Side-chain changes in a minibinder against the repressor NsrR

A phenylalanine on a helix near the C terminus stood out among the leucines and valines of the binding site. The target was the HTH-type transcriptional repressor NsrR from Anaerohalosphaera lusitana, and the binder was a 78-residue minibinder. Every structure and binding effect described here was computed, not measured.

Target sequence: MTVSKTEMVILRELQVEIIRRNTDYALRAMIFLANEGRSVPARDIAELCGMPYQITAKLLQKLHKTGLVSSKMGPKGGFELSRGPEEIKVTEIVEVIQGPITVNKCTAGSEGCVRSGSCGLCRKLRELQRDVDGFLDGVSLLDFTIERAERAAK

Starting binder: YPDSEYQEVAINILQILDFIIIIARSAKNSGKRKALLARIKKIALDVLRVIAEQIKKARKRKKSKKSDKKKKKKSKKK

A model of the two together, with the target as the first chain:
């Protein structure tokens, strides 16, 4: 695909901004829990994922509040996935932290932009949104389970 | 669309592209998603080109209106 140098520079700069840092941290934590398959204390999650403890703890509480992780009772309680990794979509995690992944935020929502008989743009935006939704809908935490991750962690 | 709205849509598209590319590299079986990724990239680039043209048109229209105001101001009499 032919992408101009300007577009490549923009993509590179926006990568730093695109996935909010907290969304990246949440994804790391959730992928870690998917690979562990057990309850893990927040401090261990932070340490093993290389993330600040305070932010990790806040994110885990948010993920718990929305039902993506469960907290085990006990002295310090650990966190684990509330469902199997195959049942947790990546989009669920992203939406909890930074909101919906949408191409167009017009007043009628990205799917509902009907203002324009204009034109090909609205149709293309809907096509893009539909393809993006289809791609992301097919991605669960199971897709990130690392069969050889234990070469280092084991 | 105002220029700011076109710019916001373009930024959103670039954000989504980067995220999808990262997922495609990181997830297992990313090869199964390769065709859909290629389609998404193609459509996204087409849309970005259209947006760039719309921004150019909007700026040209503003420039033309500014010129028209200038002419109207000069031709305004009494």

The binder's first helix lay against target V103, V132 and that phenylalanine, F135. A loop met target D143 and F144, and the second helix ran along the target from F135 to L121. Each mutant was built from, and compared with, the best design so far, called the parent.

1. Once A44N was introduced, the predicted interaction with the target weakened. Alanine in the second helix had rested against target L128, which asparagine only grazed. A polar amide was probably a poor neighbour for leucine, and asparagine also favors helices less than alanine does.

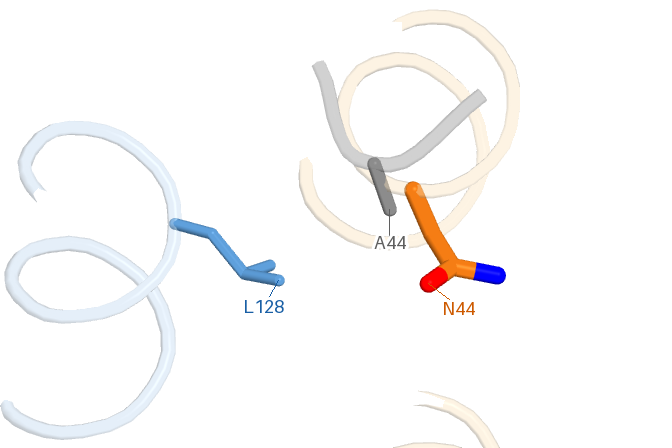
A44N beside target L128, with the old side chain gray, the new one orange and target residues blue. The close-ups each come from a single predicted structure, whose polar contacts are dashed; the description keeps to bonds found in a majority of the models.

2. Grafting V50D onto the parent improved its predicted grip. Valine in the second helix had touched target L121; aspartate instead formed a salt bridge with target K124, as binder D46 now did too. Acidic partners for this lysine appeared to be worth more than the lost nonpolar contact. This mutant became the parent.

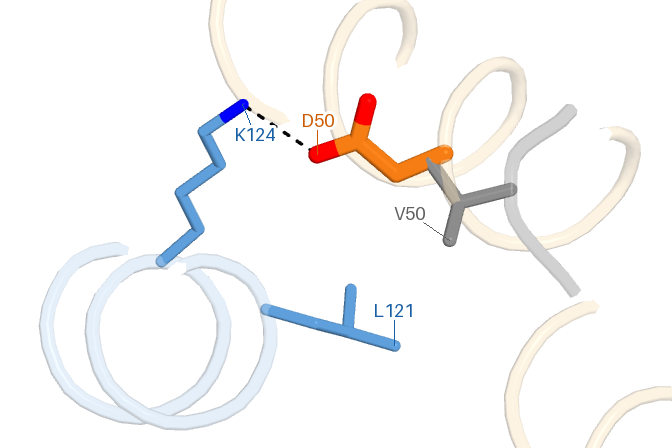
V50D with target L121 and K124.

3. Where I13L was made, predicted affinity fell sharply. Both side chains lay against target V103 and L128 from the first helix, so the contacts did not explain the loss. Leucine branches one carbon farther from the backbone than isoleucine and may have fitted the same space less well.

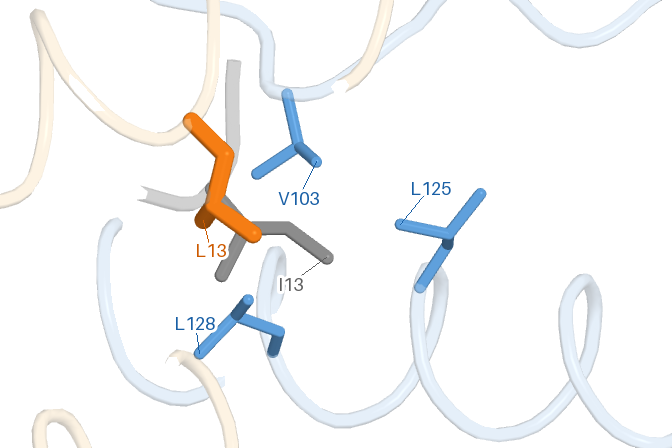
I13L with target V103, L125 and L128.

4. Once V9M, A27M and D46W were introduced together, the predicted interaction persisted essentially unaltered. M9 kept target L125 and added N104, while M27 in the loop added target V139 to D143 and F144. W46 exchanged the salt bridge for nonpolar contact with target L121 and K124. Gains and losses may have cancelled, and the parent was retained.

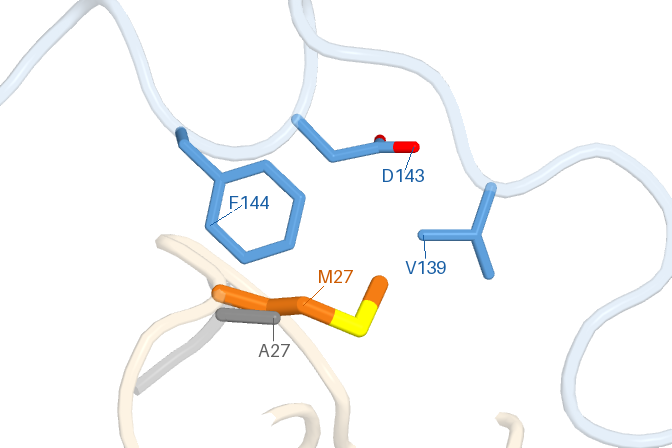
A27M with target V139, D143 and F144.

5. Grafting A27Y onto the parent greatly loosened its modelled grip. Tyrosine reached target V139 and kept F144 but lost D143, and binder K28 lost its backbone hydrogen bond to that aspartate. The rigid ring probably displaced the loop in a way that the flexible methionine of mutant 4 had not.

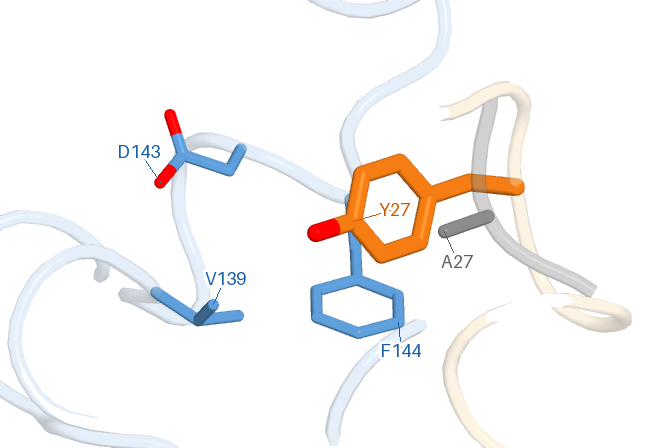
A27Y with target V139, D143 and F144.

6. Where I21S was made, computed affinity slipped. Neither residue made steady contact with the target, so the interface offered no explanation. Isoleucine may have supported the first helix or the binder's own core.

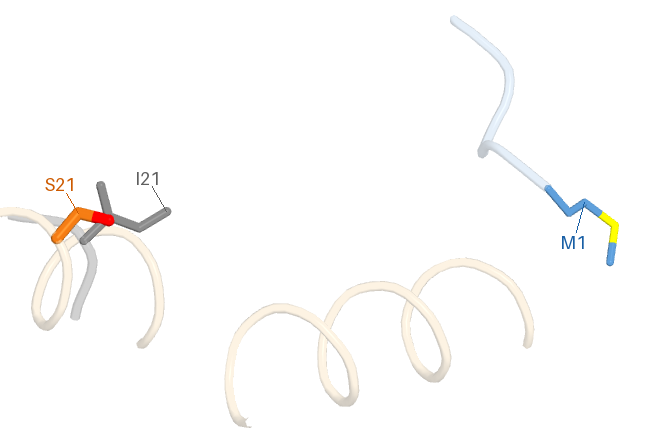
I21S with target M1.

7. Once D46E was introduced, the modelled interaction weakened. Aspartate had formed a salt bridge with target K124, whereas glutamate found no lasting partner. The charge was the same, but the extra methylene apparently misplaced it, and no nonpolar contact of the kind made by W46 compensated.

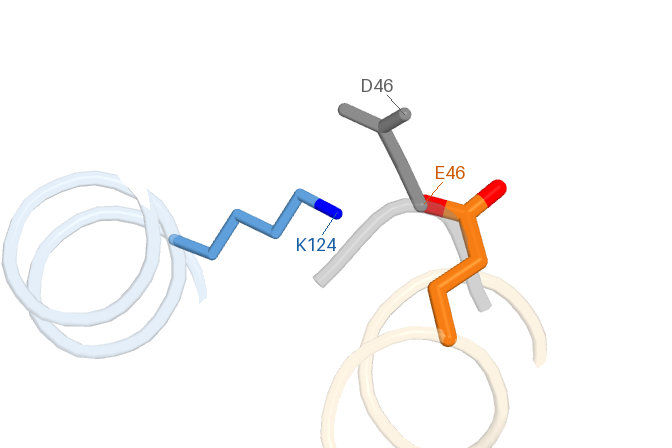
D46E with target K124.

8. Grafting I13W and I23M onto the parent severely loosened its predicted grip, and the binder could no longer be placed reliably. In the parent, I13 had met target V103 and L128, and I23 had met target F135, V139 and F144. Crowding by tryptophan was plausible, since even leucine had been costly at position 13, but the two changes were not separated.

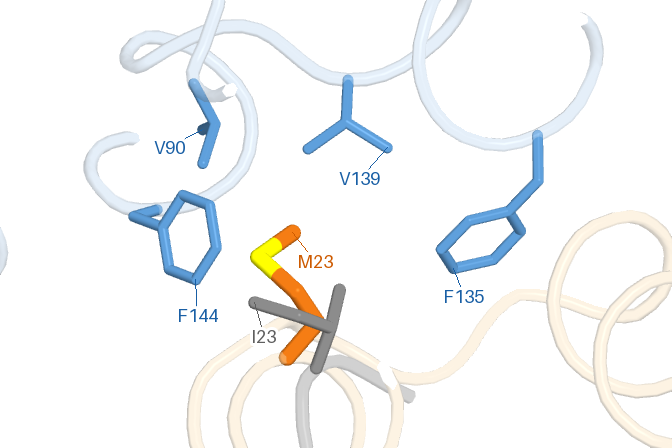
I23M with target V90, F135, V139 and F144.

9. Where L36A and R39F were made, expected affinity declined. A36 still touched target F135, though with less surface to offer than leucine. F39 gave up arginine's salt bridge with target D131 and lay against D131, V132 and F135, and the binder shifted on the target. The new aromatic contact seemingly did not repay the combined losses.

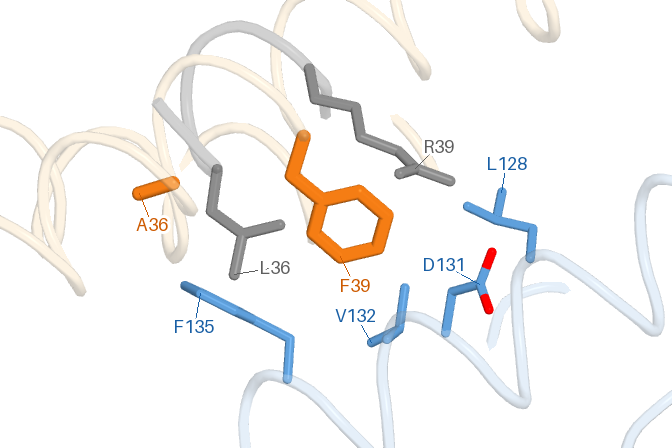
R39F and L36A with target L128, D131, V132 and F135, the old binder laid onto the new pose.

10. Once I21M was introduced, the predicted interaction weakened. Methionine, like isoleucine, had no steady partner on the target, so direct contacts again gave no reason. With both a small polar and a long nonpolar replacement faring worse, isoleucine's branched shape may have mattered within the binder.

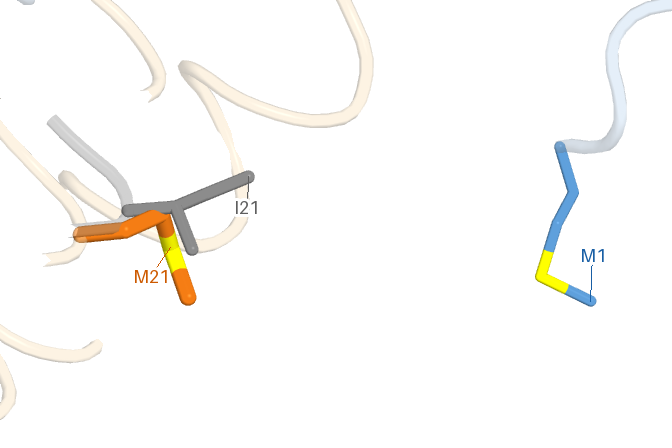
I21M with target M1.

11. Grafting I20M and K70P onto the parent tightened its computed grip. Isoleucine in the first helix had touched target F135, and the longer, more flexible methionine reached V132 as well. Position 70, in the tail, stayed clear of the target before and after. Better filling of the hydrophobic patch was a plausible cause, although a contribution from proline could not be excluded. Both changes were carried forward.

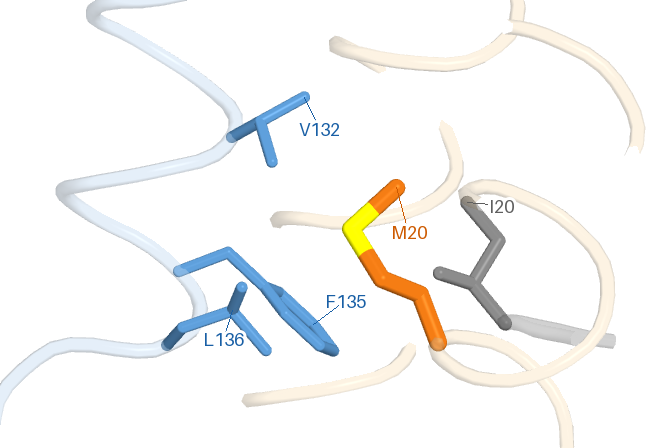
I20M with target V132, F135 and L136.

12. Where Y1P, L37Y and K78Q were made, predicted affinity climbed. Neither terminal position held a steady target contact before or after, and tyrosine in the second helix merely brushed target F135, as leucine had. The contacts did not account for the gain, and no single change could be credited. All three entered the parent.

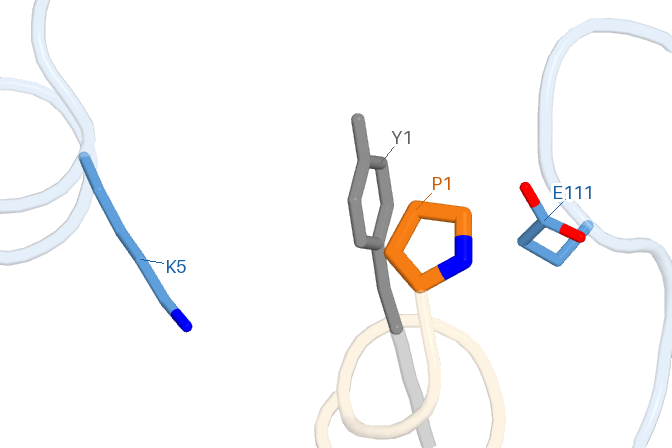
Y1P with target K5 and E111.

13. Once E5L was introduced, the modelled interaction remained much the same. Glutamate in the first helix had lacked a steady partner, whereas leucine met target C106, C113 and V114. However, binder E8 lost its salt bridge with target R12, and binder N12 lost its hydrogen bond to the backbone of target V103. These losses may have offset the new contacts, and the change was not kept.

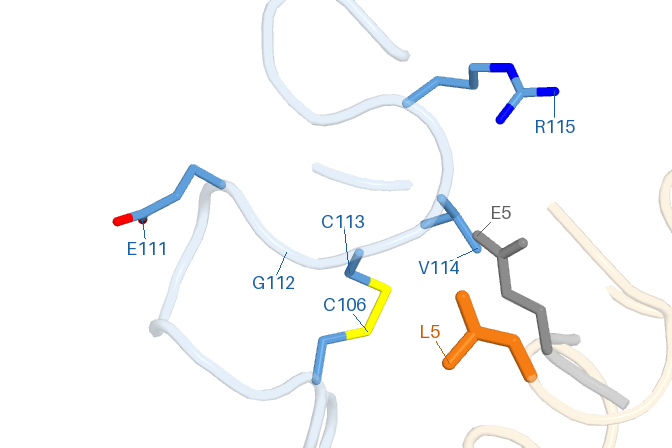
E5L with target C106, C113, V114 and neighbouring residues.

14. Grafting F19Y and I51V onto the parent markedly loosened its predicted grip. Y19 kept target V94, I101 and L136 but lost Q98, and the shorter V51 still met target L121. Placing a hydroxyl in a largely nonpolar pocket may have been costly, though trimming position 51 could also have contributed.

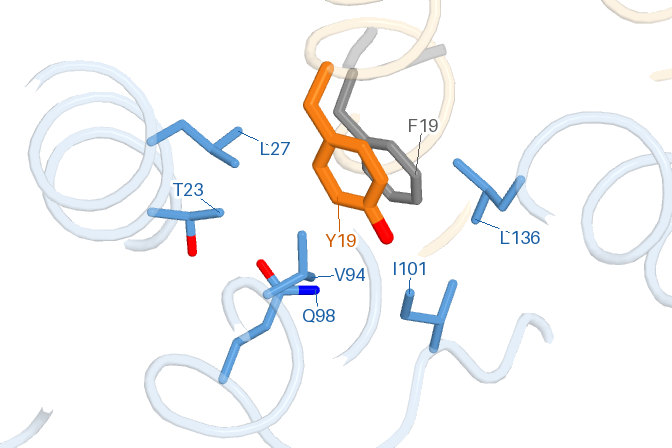
F19Y with target V94, Q98, I101, L136 and nearby residues.

15. Where I11L and R33D were made, computed affinity dropped steeply. L11 kept target V16 but lost R12. R33, early in the second helix, had formed a salt bridge with target D143; aspartate only skimmed target F135, and the binder moved. Reversing the charge near an acidic residue was a likely cause, but it was not tested alone.

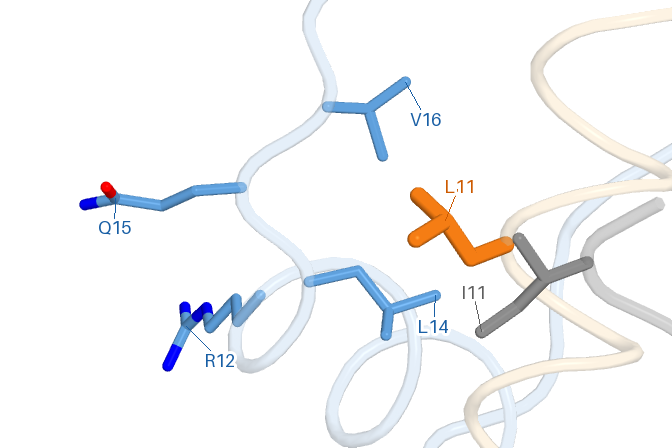
I11L with target R12, L14, Q15 and V16.

16. Once A27S and R33Y were introduced, the predicted interaction weakened greatly. Serine kept target F144 but lost D143. Tyrosine lay against target F135 and V139 in place of arginine's salt bridge with D143. Both positions thus released the same aspartate, which suggested, together with mutants 5 and 15, that it was an important anchor.

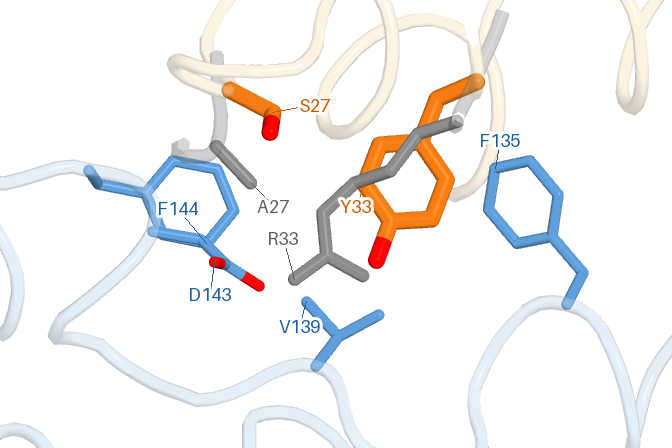
R33Y and A27S with target F135, V139, D143 and F144.

17. Grafting Y6Q onto the parent left its expected grip about the same. Tyrosine in the first helix had rested against target L121, while glutamine made no steady contact, and binder N12 lost its hold on target V103. These contacts apparently contributed little, and the parent was retained.

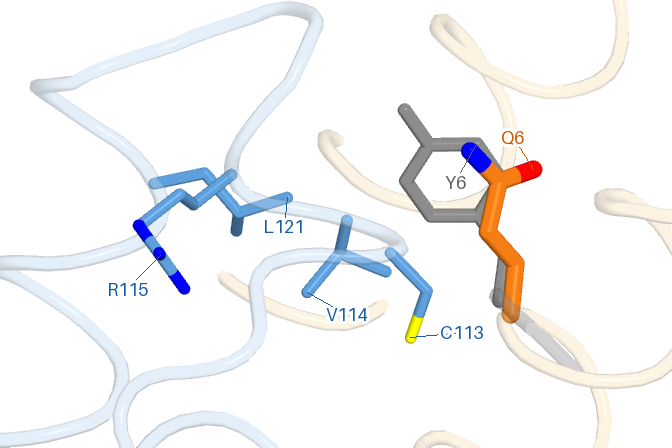
Y6Q with target C113, V114, R115 and L121.

18. Where Q15V, D46Y and V47Y were made, predicted affinity slipped. Binder Q15 had only skirted target V16, I19 and Q98, whereas valine met target L14, Q15 and I18. Y46 replaced the salt bridge to target K124 with a hydrogen bond. Y47 left target K124 and L125 for E127, L128 and D131, forming hydrogen bonds there. The binder shifted, perhaps to accommodate the rings, and the new contacts seemingly did not make up for the old.

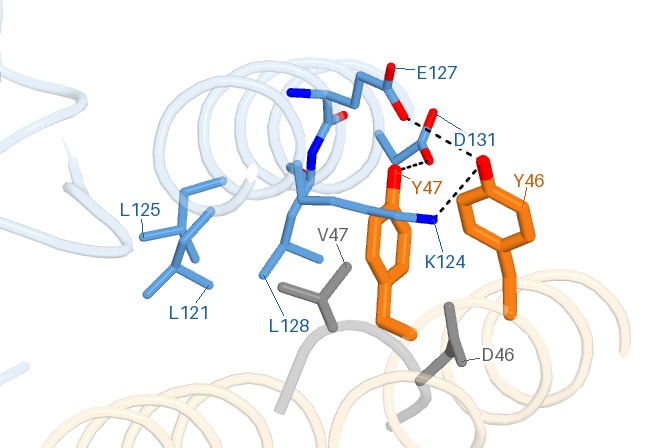
V47Y and D46Y with target L121, K124, L125, E127, L128 and D131.

The best design was mutant 12, which carried Y1P, I20M, L37Y, V50D, K70P and K78Q. It was predicted to bind far better than the starting binder, and its interface was modelled with confidence.

Final binder: PPDSEYQEVAINILQILDFMIIIARSAKNSGKRKALYARIKKIALDVLRDIAEQIKKARKRKKSKKSDKPKKKKSKKQ

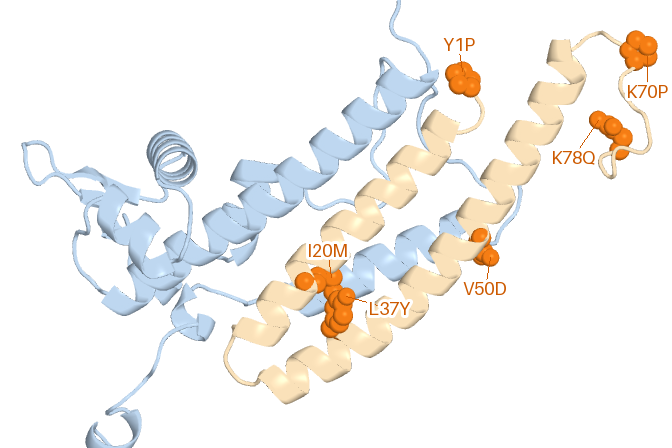
The final complex, with the target pale blue, the binder pale orange and side chains that differ from the start as orange spheres.

Overall, the predictions favored a closely fitted hydrophobic centre. This meant isoleucine at binder position 13 against target V103 and L128, and alanine at 44 beside target L128. On evidence from combined changes, it also meant phenylalanine at 19 against target V94, I101 and L136, and methionine at 20 and isoleucine at 23 around target F135. Isoleucine was preferred at binder position 21 despite its lack of steady target contact.

Around that centre, the predictions favored complementary charges: aspartates at binder positions 46 and 50 for target K124, and probably arginine at 33 for target D143, with A27 leaving binder K28 free to make its backbone hydrogen bond. They disfavored leucine at 13, asparagine at 44, tyrosine at 27 and glutamate at 46. Mutants that traded salt bridges for aromatic contacts at best broke even.